# Side-chain swaps in a minibinder against ribonuclease H

This site on a Parcubacteria group ribonuclease H posed a problem of mixed chemistry. Exposed proline, leucine and tyrosine side chains lay among asparagines, acids and arginines, so a binder had to cover nonpolar surface while finding partners for the polar groups beside it.

Target sequence, possibly one domain of the protein: MIALYTDGGARGNPGIAGAGVHIQNEESETIEDCSKALGTATNNEAEYHAVILGLSRLIERYGGALTGMQVELKLDSELIGRQLIGTYRVKSPRLRALYNEVTRLRHSVPLLTITTIPREENKIADKLANKAMDGQK

Starting binder, 75 residues: NRLIRIAIKIFRIIEAIKREYRRRRRRRGYSSEPSDEDIELANIYIDLEDFLWELLQKMSPKDRRKAQRIIRRLQ

The structures and binding outcomes described here came from computer prediction, and none was measured. Each round applied one swap to the binder and compared it with the working design, the best version up to that point.

## I17V

I17V was predicted to enhance binding and was kept. Neither residue at this helix 1 position made steady contact with the target. Elsewhere, binder P34, Y45 and E49 gained contact with target T87, N44 and N13, respectively. The smaller side chain may have let the binder settle differently, but any effect was indirect.

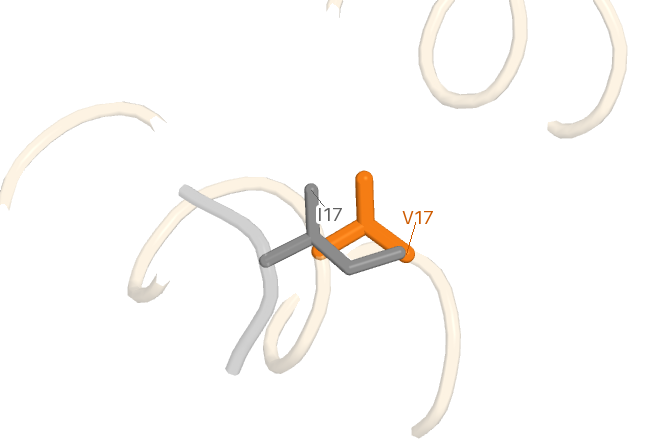
Binder swap I17V, with the old side chain gray and the new one orange; target residues, blue in these close-ups, are too distant to appear. These views use one predicted model apiece and draw its polar contacts as dashes; the text follows the consensus of the predictions, so the two can differ.

## Y21P

With Y21P applied, predicted binding went down sharply, and the swap was dropped. From helix 1, the tyrosine had hydrogen-bonded to target E78 and Y88 and rested against the Y88 side chain. The proline variant could not be placed on the target with confidence. Proline removes both ring and hydroxyl and tends to break helices, so lost contacts and a distorted backbone were both plausible causes.

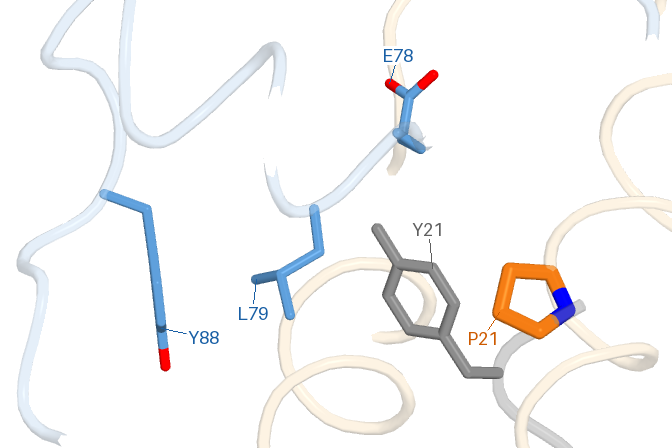
Binder swap Y21P beside target E78, L79 and Y88.

## Q75I

Q75I probably impaired binding, according to the model, and was not kept. The glutamine at the binder's C terminus had hydrogen-bonded to the backbone of target G12. Isoleucine still touched G12, but its side chain could not supply that bond, which likely contributed to the decline. Binder W53 also lost contact with target T40 and A41.

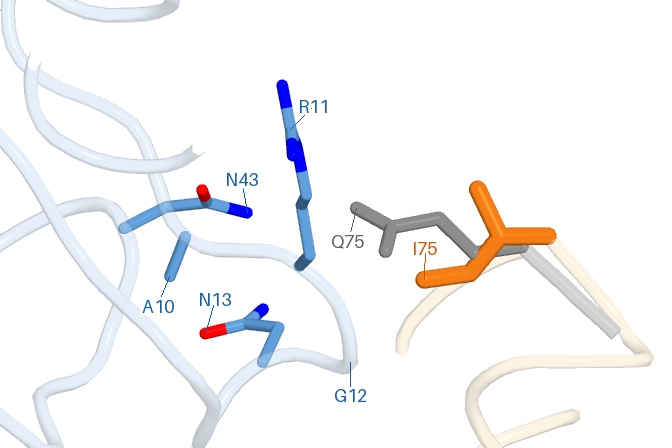
Binder swap Q75I near target R11, G12 and N13.

## W53Y

The W53Y variant was a far worse predicted binder than the working design and was set aside. In helix 2, tryptophan had spanned target P14, T40, A41 and R94. Tyrosine retained P14 and R94 and added a hydrogen bond to R94, but no longer reached T40 or A41. The broad indole surface apparently mattered more than the new bond.

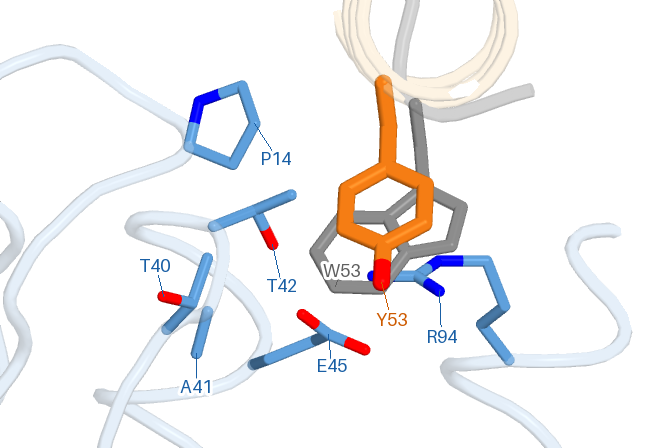
Binder swap W53Y among target P14, T40, A41 and R94.

## I46V

For I46V, the predicted call was enhanced binding, and it joined I17V in the working design. Both side chains sat in helix 2 against target L79 and L95, a nonpolar patch suited to branched aliphatic residues. With valine, binder Y21 gained packing against target E78, and binder E49 a hydrogen bond to target T42. Removing a methylene may have allowed a closer fit.

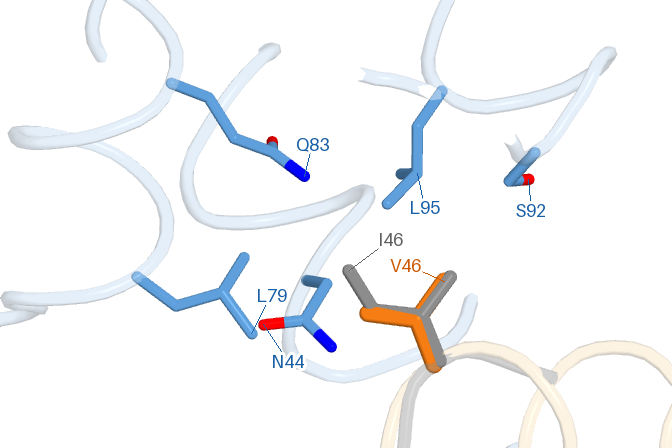
Binder swap I46V facing target L79 and L95.

## D47Y

Once D47Y was introduced, computed binding fell steeply, so aspartate stayed. Neither residue at this helix 2 position held a steady target contact. Farther away, binder Y21 lost its packing with target E78, binder R28 lost its salt bridge to E78, and binder R25 approached the like-charged target R82. The ring may have shifted the binder, though local contacts did not explain the drop.

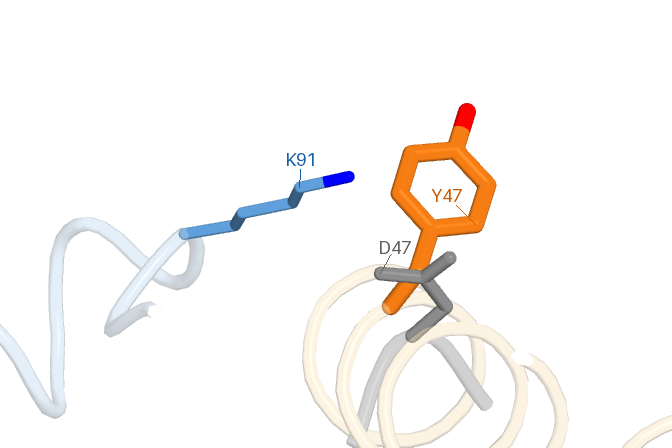
Binder swap D47Y near target K91.

## F11N

F11N probably improved binding, by the model's estimate, and was carried forward. The helix 1 phenylalanine had only grazed target N13, whereas asparagine hydrogen-bonded to that residue's backbone. A small amide seemed a better match for this polar loop edge than a poorly buried ring. Binder R25 also gained a hydrogen bond to target T116.

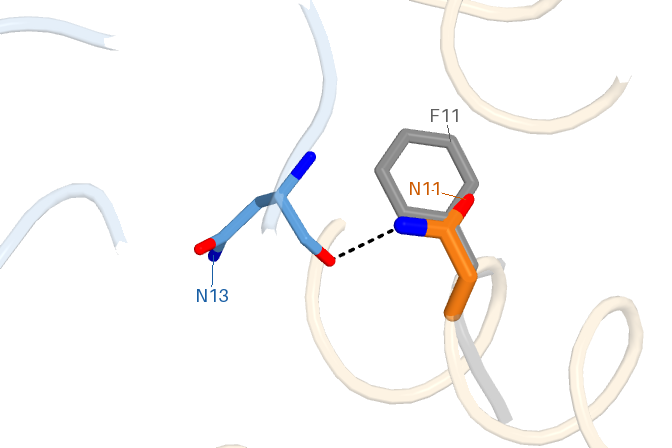
Binder swap F11N next to target N13.

## D47W

Against this target, D47W was modelled as far worse than the working design and was discarded. By this round, binder D47 had formed a salt bridge with target K91, while tryptophan found no steady partner. Binder N11 also lost its bond to target N13. Tyrosine had fared as poorly without any such bridge to lose, so aromatic bulk or the removal of negative charge was a likelier shared cause than that one contact.

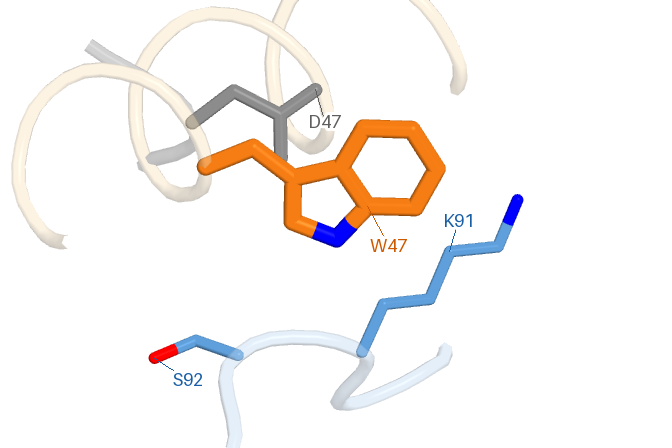
Binder swap D47W near target K91 and S92.

## N43F

The prediction for binder swap N43F was reduced binding, and it was not adopted. The helix 2 asparagine had no steady partner, and phenylalanine reached target R89. Meanwhile, binder Y21 lost packing with target E78, and binder R25 and R28 lost their bonds to target T116 and E78, respectively. The new contact apparently did not make up for the disturbance around helix 1.

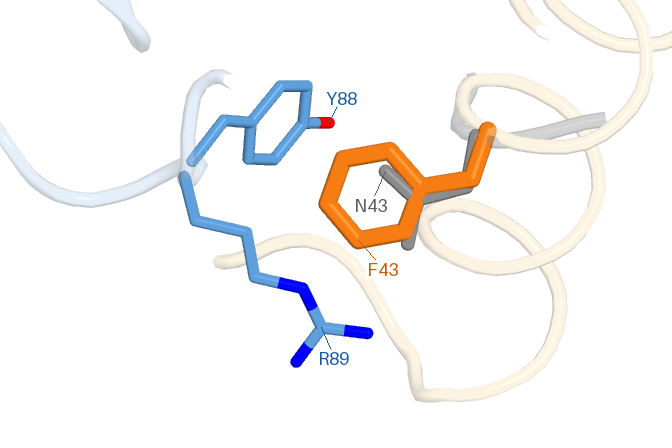
Binder swap N43F beside target Y88 and R89.

## Q68R

With Q68R in place, expected binding went down, so glutamine remained. From helix 3, it had only brushed target P14 and T40, while the longer arginine lay against T40 and hydrogen-bonded to it. However, binder N11 lost its bond to target N13, and binder R25 its links to target E78 and T116. Those losses may have outweighed the local gain.

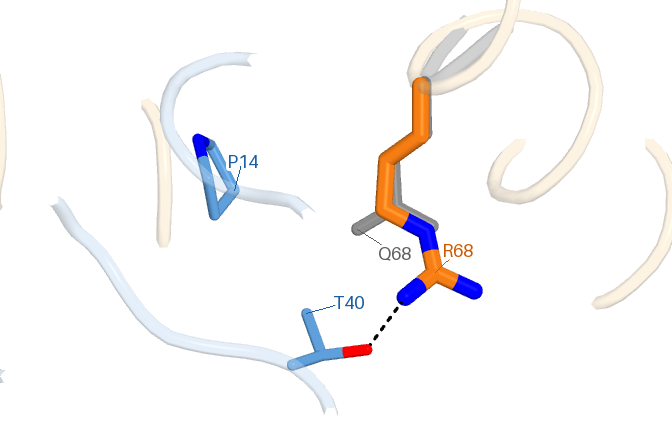
Binder swap Q68R near target P14 and T40.

## E33Y

E33Y probably made no real difference to predicted binding, and the working design stood. In the loop between helices 1 and 2, glutamate had formed a salt bridge with target R82. Tyrosine leaned on target T87 instead, as did binder P34. The added packing may have offset the lost charge pair.

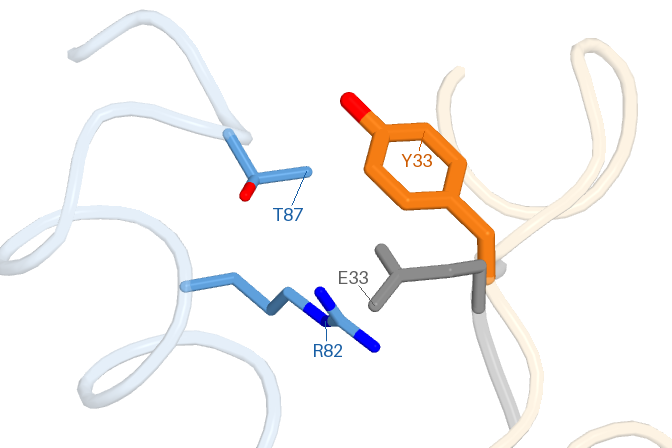
Binder swap E33Y with target R82 and T87.

## L52I

The L52I variant was about as good a predicted binder as the working design and was not taken up. Both isomers rested against target P14 from helix 2, suggesting that the proline ring accepted either nonpolar shape. Binder R25 lost its bonds to target E78 and T116, as in the previous round, without an evident penalty.

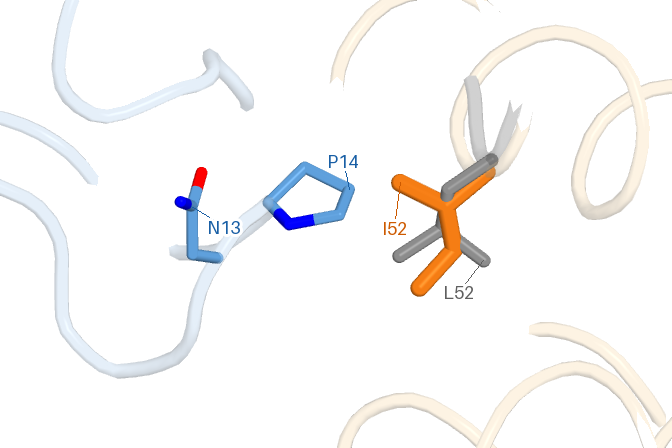
Binder swap L52I beside target N13 and P14.

## R72I

For R72I, the model called binding essentially unchanged, and arginine was retained. In helix 3, it had lain against target R11 despite their shared positive charge. Isoleucine removed that pairing, kept the R11 contact and reached target I16. The repulsion may have been mild, as it often is at a solvent-exposed edge.

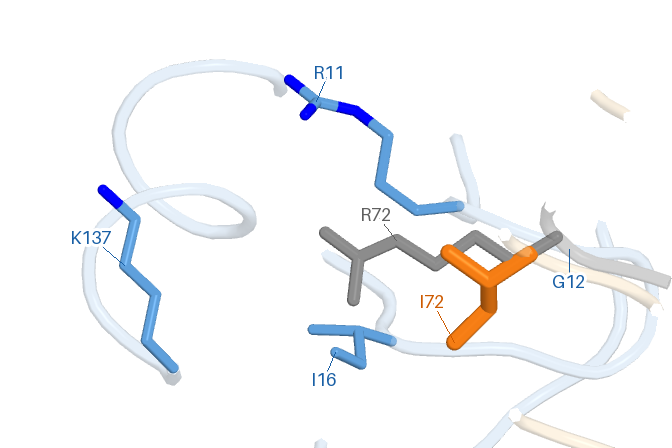
Binder swap R72I near target R11 and I16.

## I71F

When I71F was applied, predicted binding went up, and the swap entered the working design. The helix 3 isoleucine had touched target G12, whereas phenylalanine lay against target P14, alongside binder L52, W53 and L56. Aromatic rings pair well with proline, which may explain the gain even though binder E49 lost contact with target N13 and its hydrogen bond to target T42.

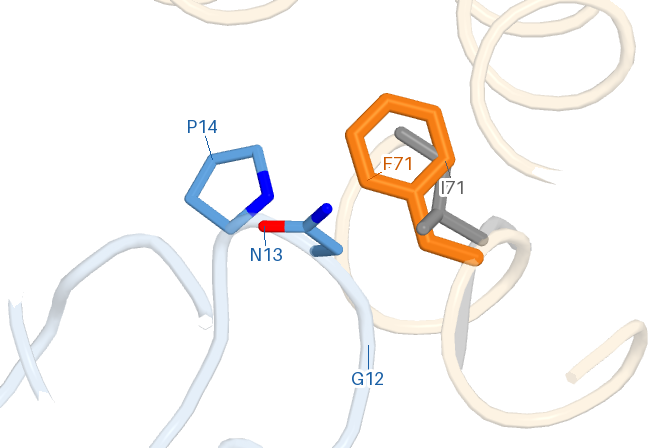
Binder swap I71F at target G12, N13 and P14.

## Y45I

Y45I probably left binding about level, by prediction, and was not kept. The helix 2 tyrosine had touched target N44 and L79, and isoleucine retained only L79. Binder E15 gained a hydrogen bond to target N13, while binder R28 lost its salt bridge to target E78. Nonpolar cover of L79 may have been enough here.

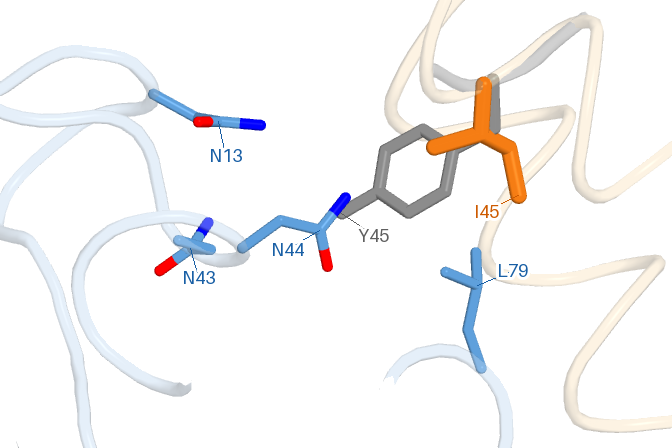
Binder swap Y45I near target N44 and L79.

## A42G

The A42G variant roughly matched the working design in computed binding, so alanine stayed. Its methyl group in helix 2 had touched target L79 and Y88, while glycine only skimmed L79. Binder E49 regained its hydrogen bond to target T42, which may have compensated for the lost packing.

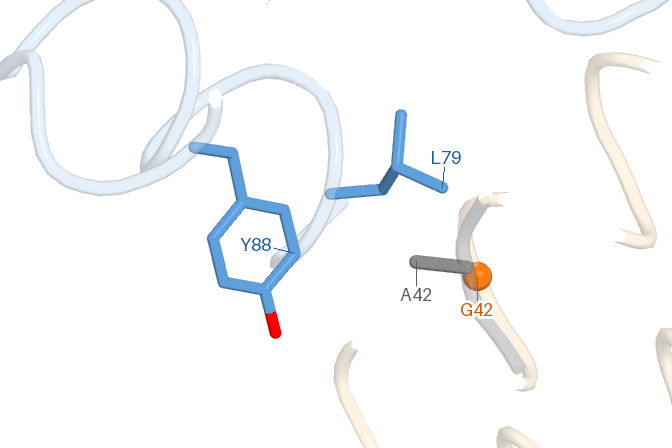
Binder swap A42G facing target L79 and Y88.

## The resulting design

The best design overall was I17V/I46V/F11N/I71F. It was predicted to bind far better than the start, with a confidently modelled interface.

Final sequence: NRLIRIAIKINRIIEAVKREYRRRRRRRGYSSEPSDEDIELANIYVDLEDFLWELLQKMSPKDRRKAQRIFRRLQ

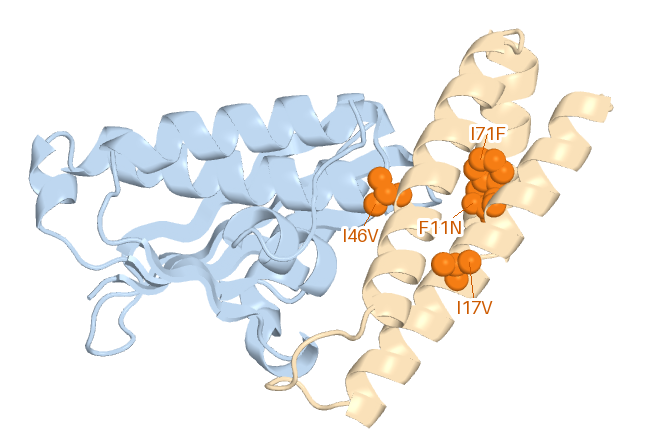
The final complex, with the target pale blue, the binder pale orange and side chains that differ from the start as orange spheres.

## What this target wanted from a binder

The predictions favored nonpolar cover in two regions. Around target P14, binder W53 supplied a broad ring that also reached target T40 and R94, supported by phenylalanine at binder position 71 and leucine or isoleucine at 52. Against target L79 and L95, valine was preferred to isoleucine at binder position 46, as it was at 17, away from the interface.

Polar groups on the target were best met by binder Y21, bonded to target E78 and Y88, and by amides at binder positions 11 and 75, bonded to the backbone of target N13 and G12. Binder E49 and D50 also hydrogen-bonded to the target but were never varied. Binder positions 33, 42, 45 and 72 tolerated the swaps tried.

The predictions argued most strongly against proline at binder position 21, a smaller ring at 53 and aromatics in place of D47. They also disfavored phenylalanine at 43 and arginine at 68, where new local contacts came with losses elsewhere, and isoleucine at 75, which gave up a hydrogen bond.